# Reading a nanobody interface on the hemerythrin-like protein PA1673

The surface this nanobody covers is mostly helical, with a little loop at its edge, and it mixes charged side chains with tyrosines and small nonpolar residues. It belongs to the hemerythrin-like protein PA1673 from Rhodospirillales. All structures and changes in binding described here come from computation, and none has been measured.

Target sequence: MAIAWEETLKVGDIEIDADHKELIGLINDFEAKAKAPEGVDKHVIQVTLERLQLYAYDHFAREEYIQAVAKYDGLEENKRQHAALRKTLGDYIAKFNAGEYADLKVAAGEMSGFLNHWLMNHILETDLKMKGKMKVEQWR

Starting nanobody: DVQLQESGGGLVQAGGSLRLSCAASGSPLSGYIVGWWRQAPGKEREFVARIDSFGRIKLADSVKGRFTISIDSAENTLALQMNRLKPEDTAVYYCFAFRGDDYWGQGTQVTVSS

Predicted structure:
């Protein structure tokens, strides 16, 4: 299910909000490719997933950096959630690349559902707690 | 873990240019937020510049238009090109990398004379 970007998802930091919007776009793009009516292409899925992984990891580092500079008290929990996703996503990509699936379209669909669920829960349960605690022009 | 080593510091006349380099070992810089902070005598360490793996750059207002930050993934190095240097740019410049924890170089001295 495609995620719509909405103003209520903003946490109030220009960089983090831009990252979340971009991640939503990448996850929606992956979903579209996983559900393509003309069929699922393994190479296209691999490239798309690797792109998403690189951006997600970069976003995690940036978010943690911004939180550390701001001395945000939720930093350690956020680091734990990011580490868990790095492991889960890395494991999924390794299995996918190794062909450890019965059906390519089913595997891609399951990955898409996982990413959707993870991102929205992360924003709603963790990142929105930063709202009002982060300066808009925090340039450290 | 990543280890960082700065080079390129020195003495330069006001209006001149200097290029700092930061060689990274132990890990690729991709996936880190990398950049430069500086500390002048008697002052707190202050942000100078940072760049992410996608080339997005943040610069302190005091150096915009004068400093350029770049990353060379093939050489695993970070660079800071400093142009139109001013005496107030005199400081120890520290390379940093951040991913969960922060990693810092030992610093390189930049002195801008009048």
């Amino acid at each position: 299910m495609a995620i719509a970007w909405e103003e209520t998802l903003k946490v109030g930091d220009i960089e983090i909000d831009a990252d979340h919007k971009e991640l939503i776009g990448l996850i929606n793009d992956f979903e579209a490719k996983a559900k393509a009516p003309e069929g699922v292409d393994k190479h296209v899925i691999q490239v798309t997933l690797e792109r998403l992984q690189l951006y997600a990891y970069d976003h995690f580092a940036r978010e943690e950096y911004i939180q550390a500079v701001a001395k945000y008290d939720g930093l350690e929990e956020n680091k734990r959630q990011h580490a868990a996703l790095r492991k889960t996503l890395g494991d999924y990509i390794a299995k996918f690349n190794a062909g450890e699936y019965a059906d390519l379209k089913v595997a891609a669909g399951e990955m898409s559902g996982f990413l959707n669920h993870w991102l929205m829960n992360h924003i709603l349960e963790t990142d929105l707690k930063m709202k009002g605690k982060m300066k808009v022009e925090q340039w450290r | 873990d990543v280890q960082l080593q700065e080079s390129g510091g020195g003495l330069v006349q006001a209006g001149g240019s200097l290029r700092l380099s930061c060689a990274a070992s132990g890990s690729p810089l991709s996936g880190y937020i990398v950049g430069w902070w500086r500390q002048a005598p008697g002052k707190e360490r202050e942000f100078v510049a940072r760049i992410d793996s996608f080339g997005r750059i943040k610069l302190a207002d005091s150096v915009k238009g004068r400093f350029t930050i770049s990353i060379d993934s093939a050489e695993n190095t970070l660079a800071l090109q400093m142009n139109r240097l001013k005496p107030e740019d005199t400081a120890v410049y520290y390379c940093f990398a951040f991913r969960g924890d922060d990693y810092w170089g030992q610093g390189t001295q930049v002195t801008v004379s009048s």

Residues are numbered sequentially along each chain, without an antibody numbering scheme. Each variant is compared with the baseline, the best design up to that point.

## 1. I33→R

Q: Binder I33, in CDR1, packs against target A61, R62 and Y65. What happens with arginine here?

A: The mutation is predicted to diminish binding sharply, and the variant has no reliable pose. A long, positive side chain probably fits poorly in this space, especially beside target R62.

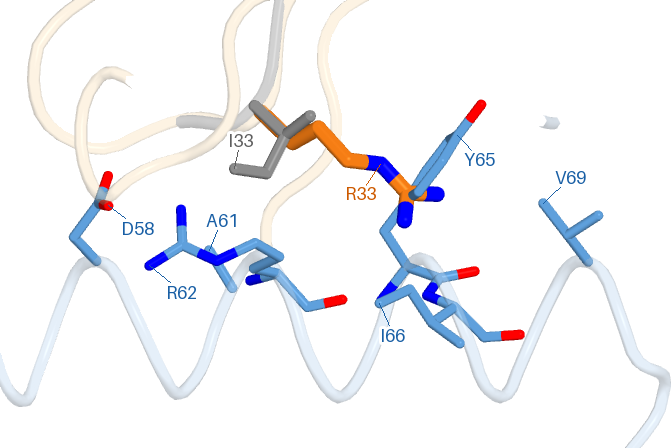
I33→R laid onto the earlier design's pose near target A61, R62 and Y65, with the old side chain gray, the new one orange and target residues blue. The close-ups each come from a single predicted structure, whose polar contacts are dashed; a bond that most other predictions lack is treated as absent in the text.

## 2. I33→T

Q: Threonine is branched like isoleucine, but smaller and polar. Can it replace binder I33 against target A61, R62 and Y65?

A: It is predicted to be very harmful, and no convincing complex emerges. Taken with the arginine result, this suggests that the site needs nonpolar bulk.

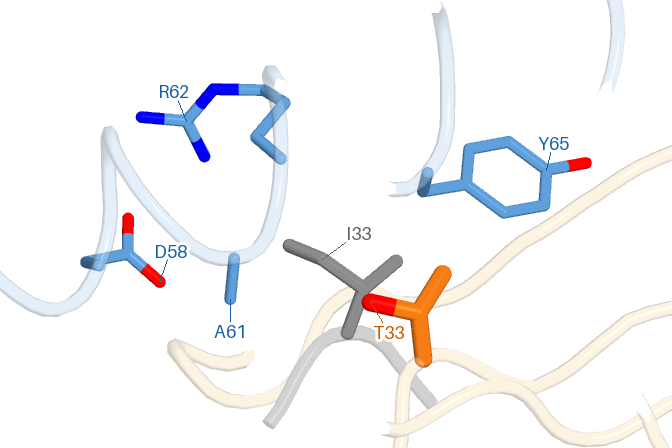
I33→T with target D58, A61, R62 and Y65.

## 3. D101→I

Q: Binder D101, in CDR3, forms a salt bridge with target K79. How does isoleucine fare?

A: This mutation is predicted to diminish binding, and the nanobody's placement becomes uncertain. Isoleucine cannot pair with lysine's charge, which may account for the loss.

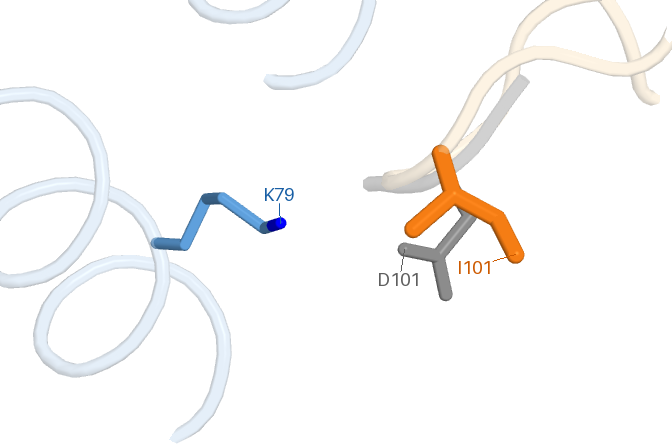
D101→I with target K79.

## 4. R50→K

Q: Binder R50, in CDR2, makes a salt bridge with target E15, lies against Y65 and hydrogen-bonds to the backbone of R140. Does lysine serve as well?

A: The swap is predicted to be very harmful, leaving no trustworthy pose. Charge alone seems insufficient: arginine's broad, flat tip can engage several partners in a way that lysine's single amino group probably cannot.

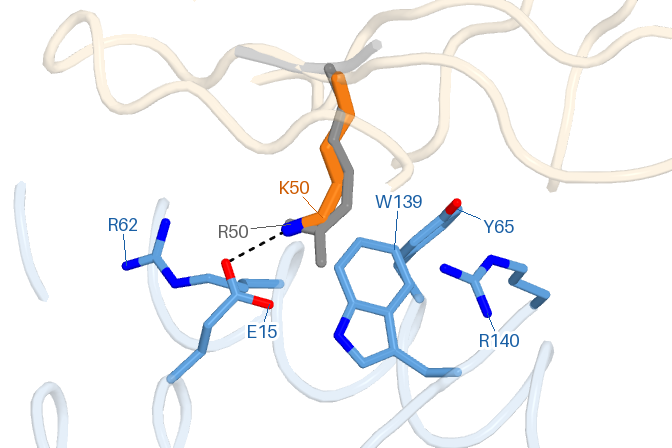
R50→K with target E15, R62, Y65, W139 and R140.

## 5. F98→L

Q: Binder F98, in CDR3, rests on target E64, Y65 and A68. What does leucine do in its place?

A: Leucine is predicted to be harmless, though no improvement, so the baseline stays. Of the three contacts it keeps only Y65. Nearby packing shifts, with binder W37 meeting that tyrosine as R50 leaves it. A smaller hydrophobic side chain apparently suffices.

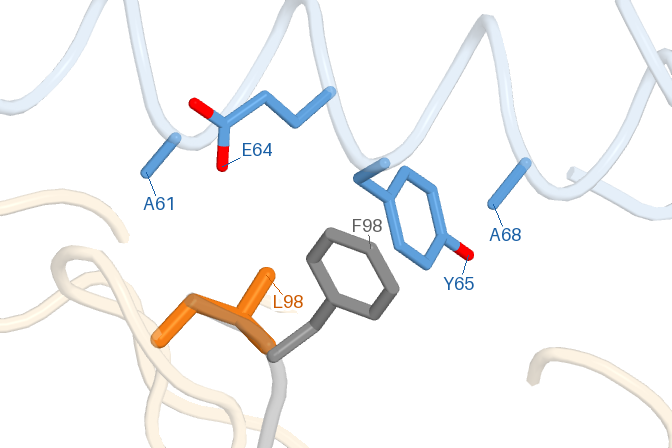
F98→L with target A61, E64, Y65 and A68.

## 6. K58→E

Q: Binder K58, in CDR2, lies against target E15 and W139. What follows from reversing its charge?

A: Glutamate is predicted to diminish binding, and the modelled arrangement is unreliable. Repulsion from target E15 is a plausible cause.

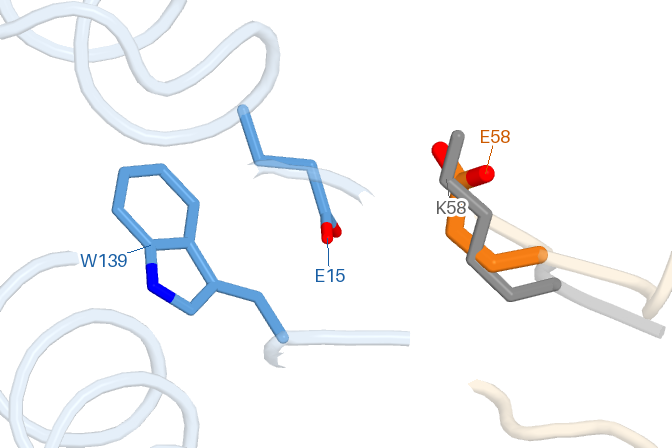
K58→E with target E15 and W139.

## 7. F98→R

Q: How does arginine compare with binder F98 on the patch formed by target E64, Y65 and A68?

A: It is predicted to be harmful, with no dependable pose to inspect. Although E64 offers an opposite charge, the patch seems to prefer a hydrophobic partner.

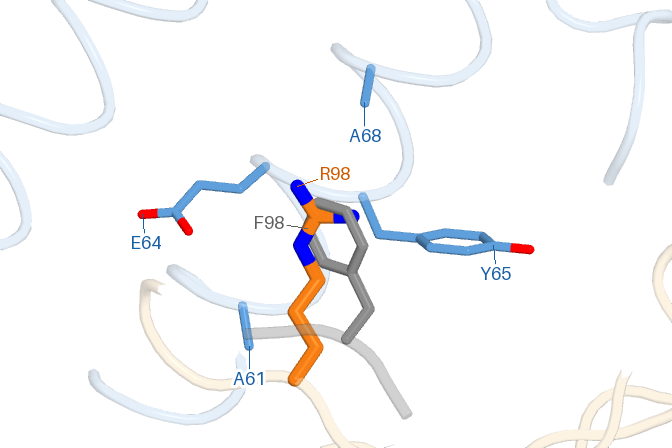
F98→R with target A61, E64, Y65 and A68.

## 8. S53→L

Q: Binder S53, in CDR2, hydrogen-bonds through its backbone to target D58. What changes with leucine?

A: The mutation is predicted to boost binding greatly, and this variant becomes the baseline. L53 keeps the backbone bond and adds packing against target A61. Covering that small nonpolar residue probably outweighs the contacts lost nearby, including those of binder I33 with target R62 and binder F54 with target Y55.

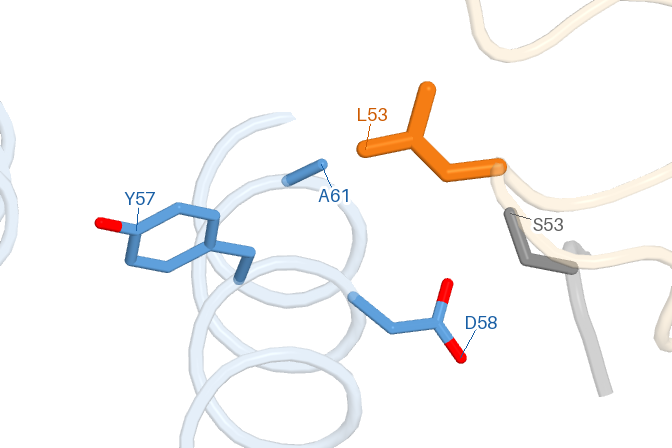
S53→L with target Y57, D58 and A61.

## 9. F98→S

Q: In the baseline carrying L53, binder F98 still covers target E64, Y65 and A68. What is the effect of serine?

A: Serine is predicted to diminish binding severely. It only grazes Y65, and binder I33 regains contact with target R62 without making up the loss. With leucine tolerated and arginine disfavored, the likely requirement is a sizeable hydrophobic group.

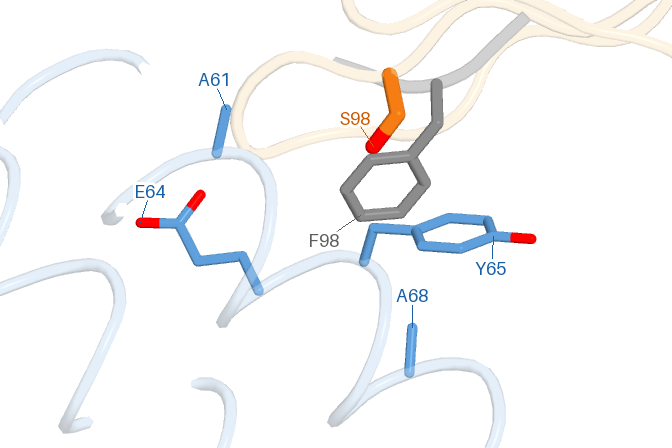
F98→S with target A61, E64, Y65 and A68.

## 10. K58→T

Q: What if binder K58, which touches target E15 and W139, becomes a short, neutral threonine?

A: The change is predicted to be harmless, with no clear gain, and is not carried forward. T58 just brushes E15 and loses W139. Lysine's contacts therefore look dispensable, and glutamate's penalty more likely comes from the added negative charge.

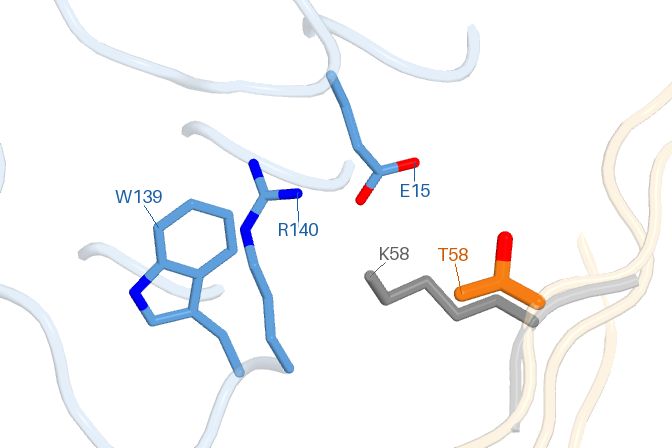
K58→T with target E15, W139 and R140.

## 11. I33→T

Q: With L53 present, binder I33 touches target A61 and Y65. How does threonine fare in this setting?

A: Once more it is predicted to be very harmful, and no credible pose results. The extra packing from L53 apparently cannot replace what isoleucine supplies.

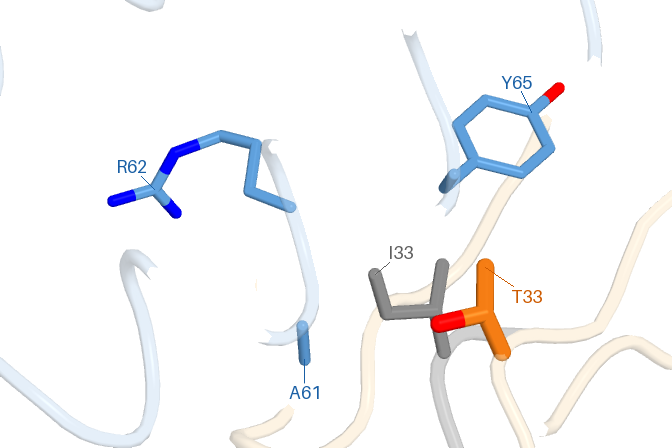
I33→T with target A61, R62 and Y65.

## 12. F54→L

Q: Binder F54, in CDR2, now contacts target L54, Y57 and D58. What comes of trading its ring for leucine?

A: The trade is predicted to be helpful, and it joins L53 in the baseline. The new leucine gives up Y57, stays against target L54 and D58, and gains a backbone hydrogen bond to D58. A smaller side chain may let the loop settle better on the helix.

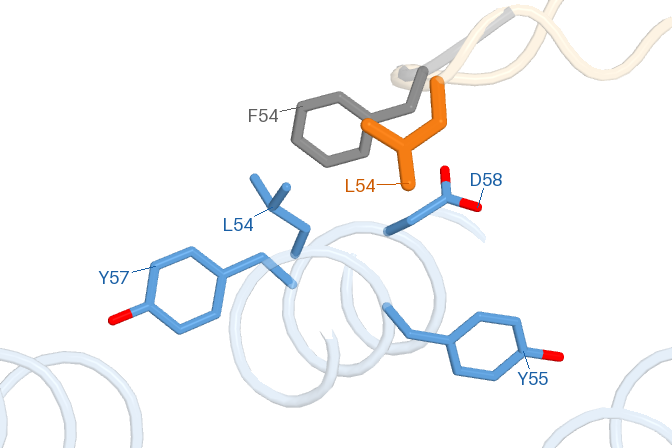
Binder F54→L with target L54, Y55, Y57 and D58.

## 13. S30→T

Q: Binder S30, in CDR1, has no lasting contact with the target. Does threonine alter anything?

A: Predicted binding is essentially unchanged, and the baseline keeps serine. T30 also makes no steady contact, so its extra methyl group presumably has nothing to bind.

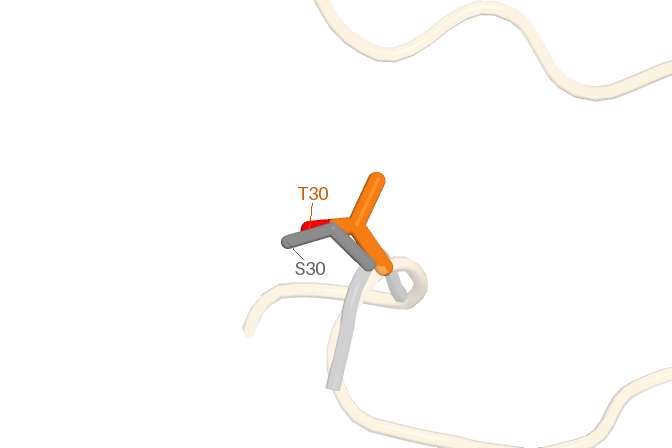
S30→T, with no target residue close enough to be drawn.

## 14. D52→G

Q: Binder D52, in CDR2, forms a salt bridge with target R62 but sits near the negative charges of E15 and D58. What does glycine bring?

A: Removing the side chain is predicted to diminish binding. G52 hardly reaches target D58, the R62 bridge disappears, and binder L54 loses its backbone bond to D58. Binder K58 gains a salt bridge with target E15, evidently too little in return. The aspartate probably both pairs with R62 and steadies the loop.

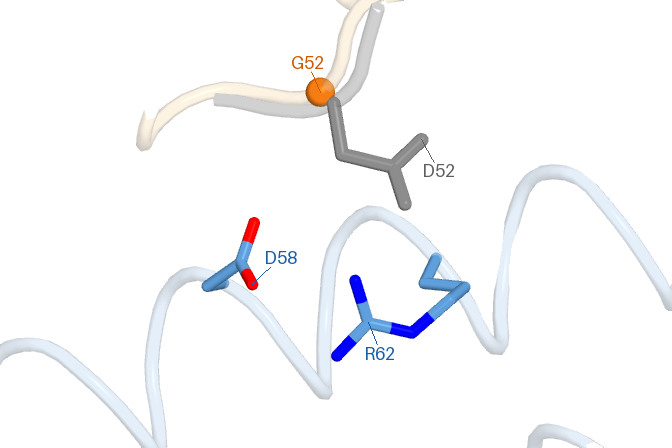
D52→G with target D58 and R62.

## 15. D102→F

Q: Binder D102, in CDR3, does not touch the target consistently. What happens with phenylalanine?

A: It is predicted to boost binding, and the mutation is kept. F102 lies across target Y65, A68 and V69, while binder D101 recovers its salt bridge with target K79. The ring likely helps by burying nonpolar surface that aspartate leaves unused.

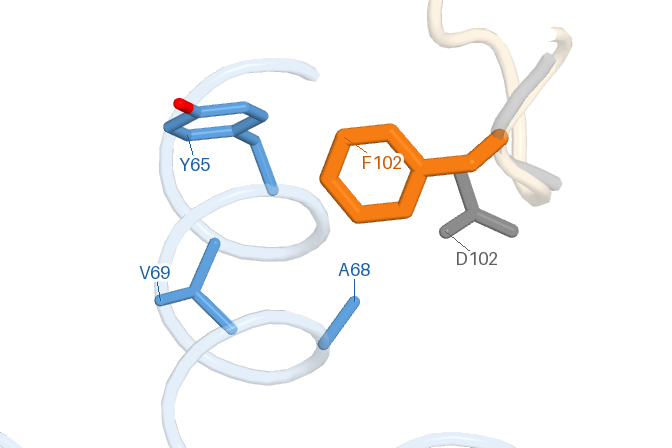
D102→F with target Y65, A68 and V69.

## What this target wants from a binder

The best design overall combines S53→L, F54→L and D102→F. It is predicted to bind far better than the starting nanobody, with a confidently modelled interface.

Final nanobody: DVQLQESGGGLVQAGGSLRLSCAASGSPLSGYIVGWWRQAPGKEREFVARIDLLGRIKLADSVKGRFTISIDSAENTLALQMNRLKPEDTAVYYCFAFRGDFYWGQGTQVTVSS

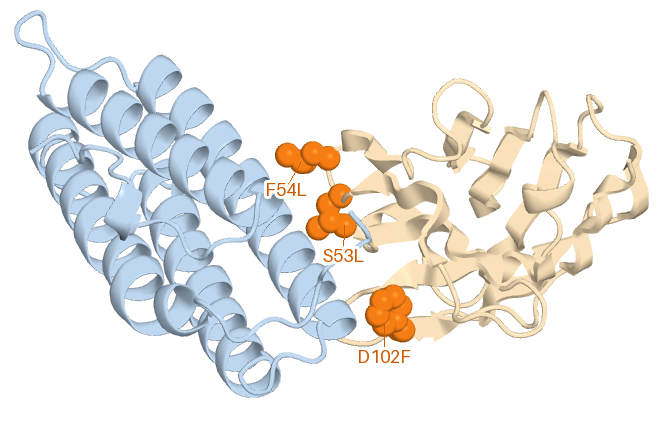
The whole final complex, with the target pale blue, the binder pale orange and side chains that differ from the start shown as orange spheres.

The predictions favor hydrophobic cover along target A61, Y65, A68 and V69. Y65 is the hub, touched by binder I33, W37, R50, F96, F98 and F102. On the binder, position 33 favors isoleucine, 98 takes phenylalanine or leucine, and 102 benefits from phenylalanine. Leucines at 53 and 54 suit the stretch from target L54 to A61.

Around this core, the predictions favor keeping three charge pairs: binder R50 with target E15, D52 with R62, and D101 with K79. Binder R56 also pairs with target D19, and F47 rests on W139 and R140, though neither binder position is varied here.

The predictions argue against the polar or charged replacements tried at binder positions 33 and 98, lysine at 50, glycine at 52, isoleucine at 101, and a negative charge at 58. Threonine at 30 or 58 is expected to make little difference.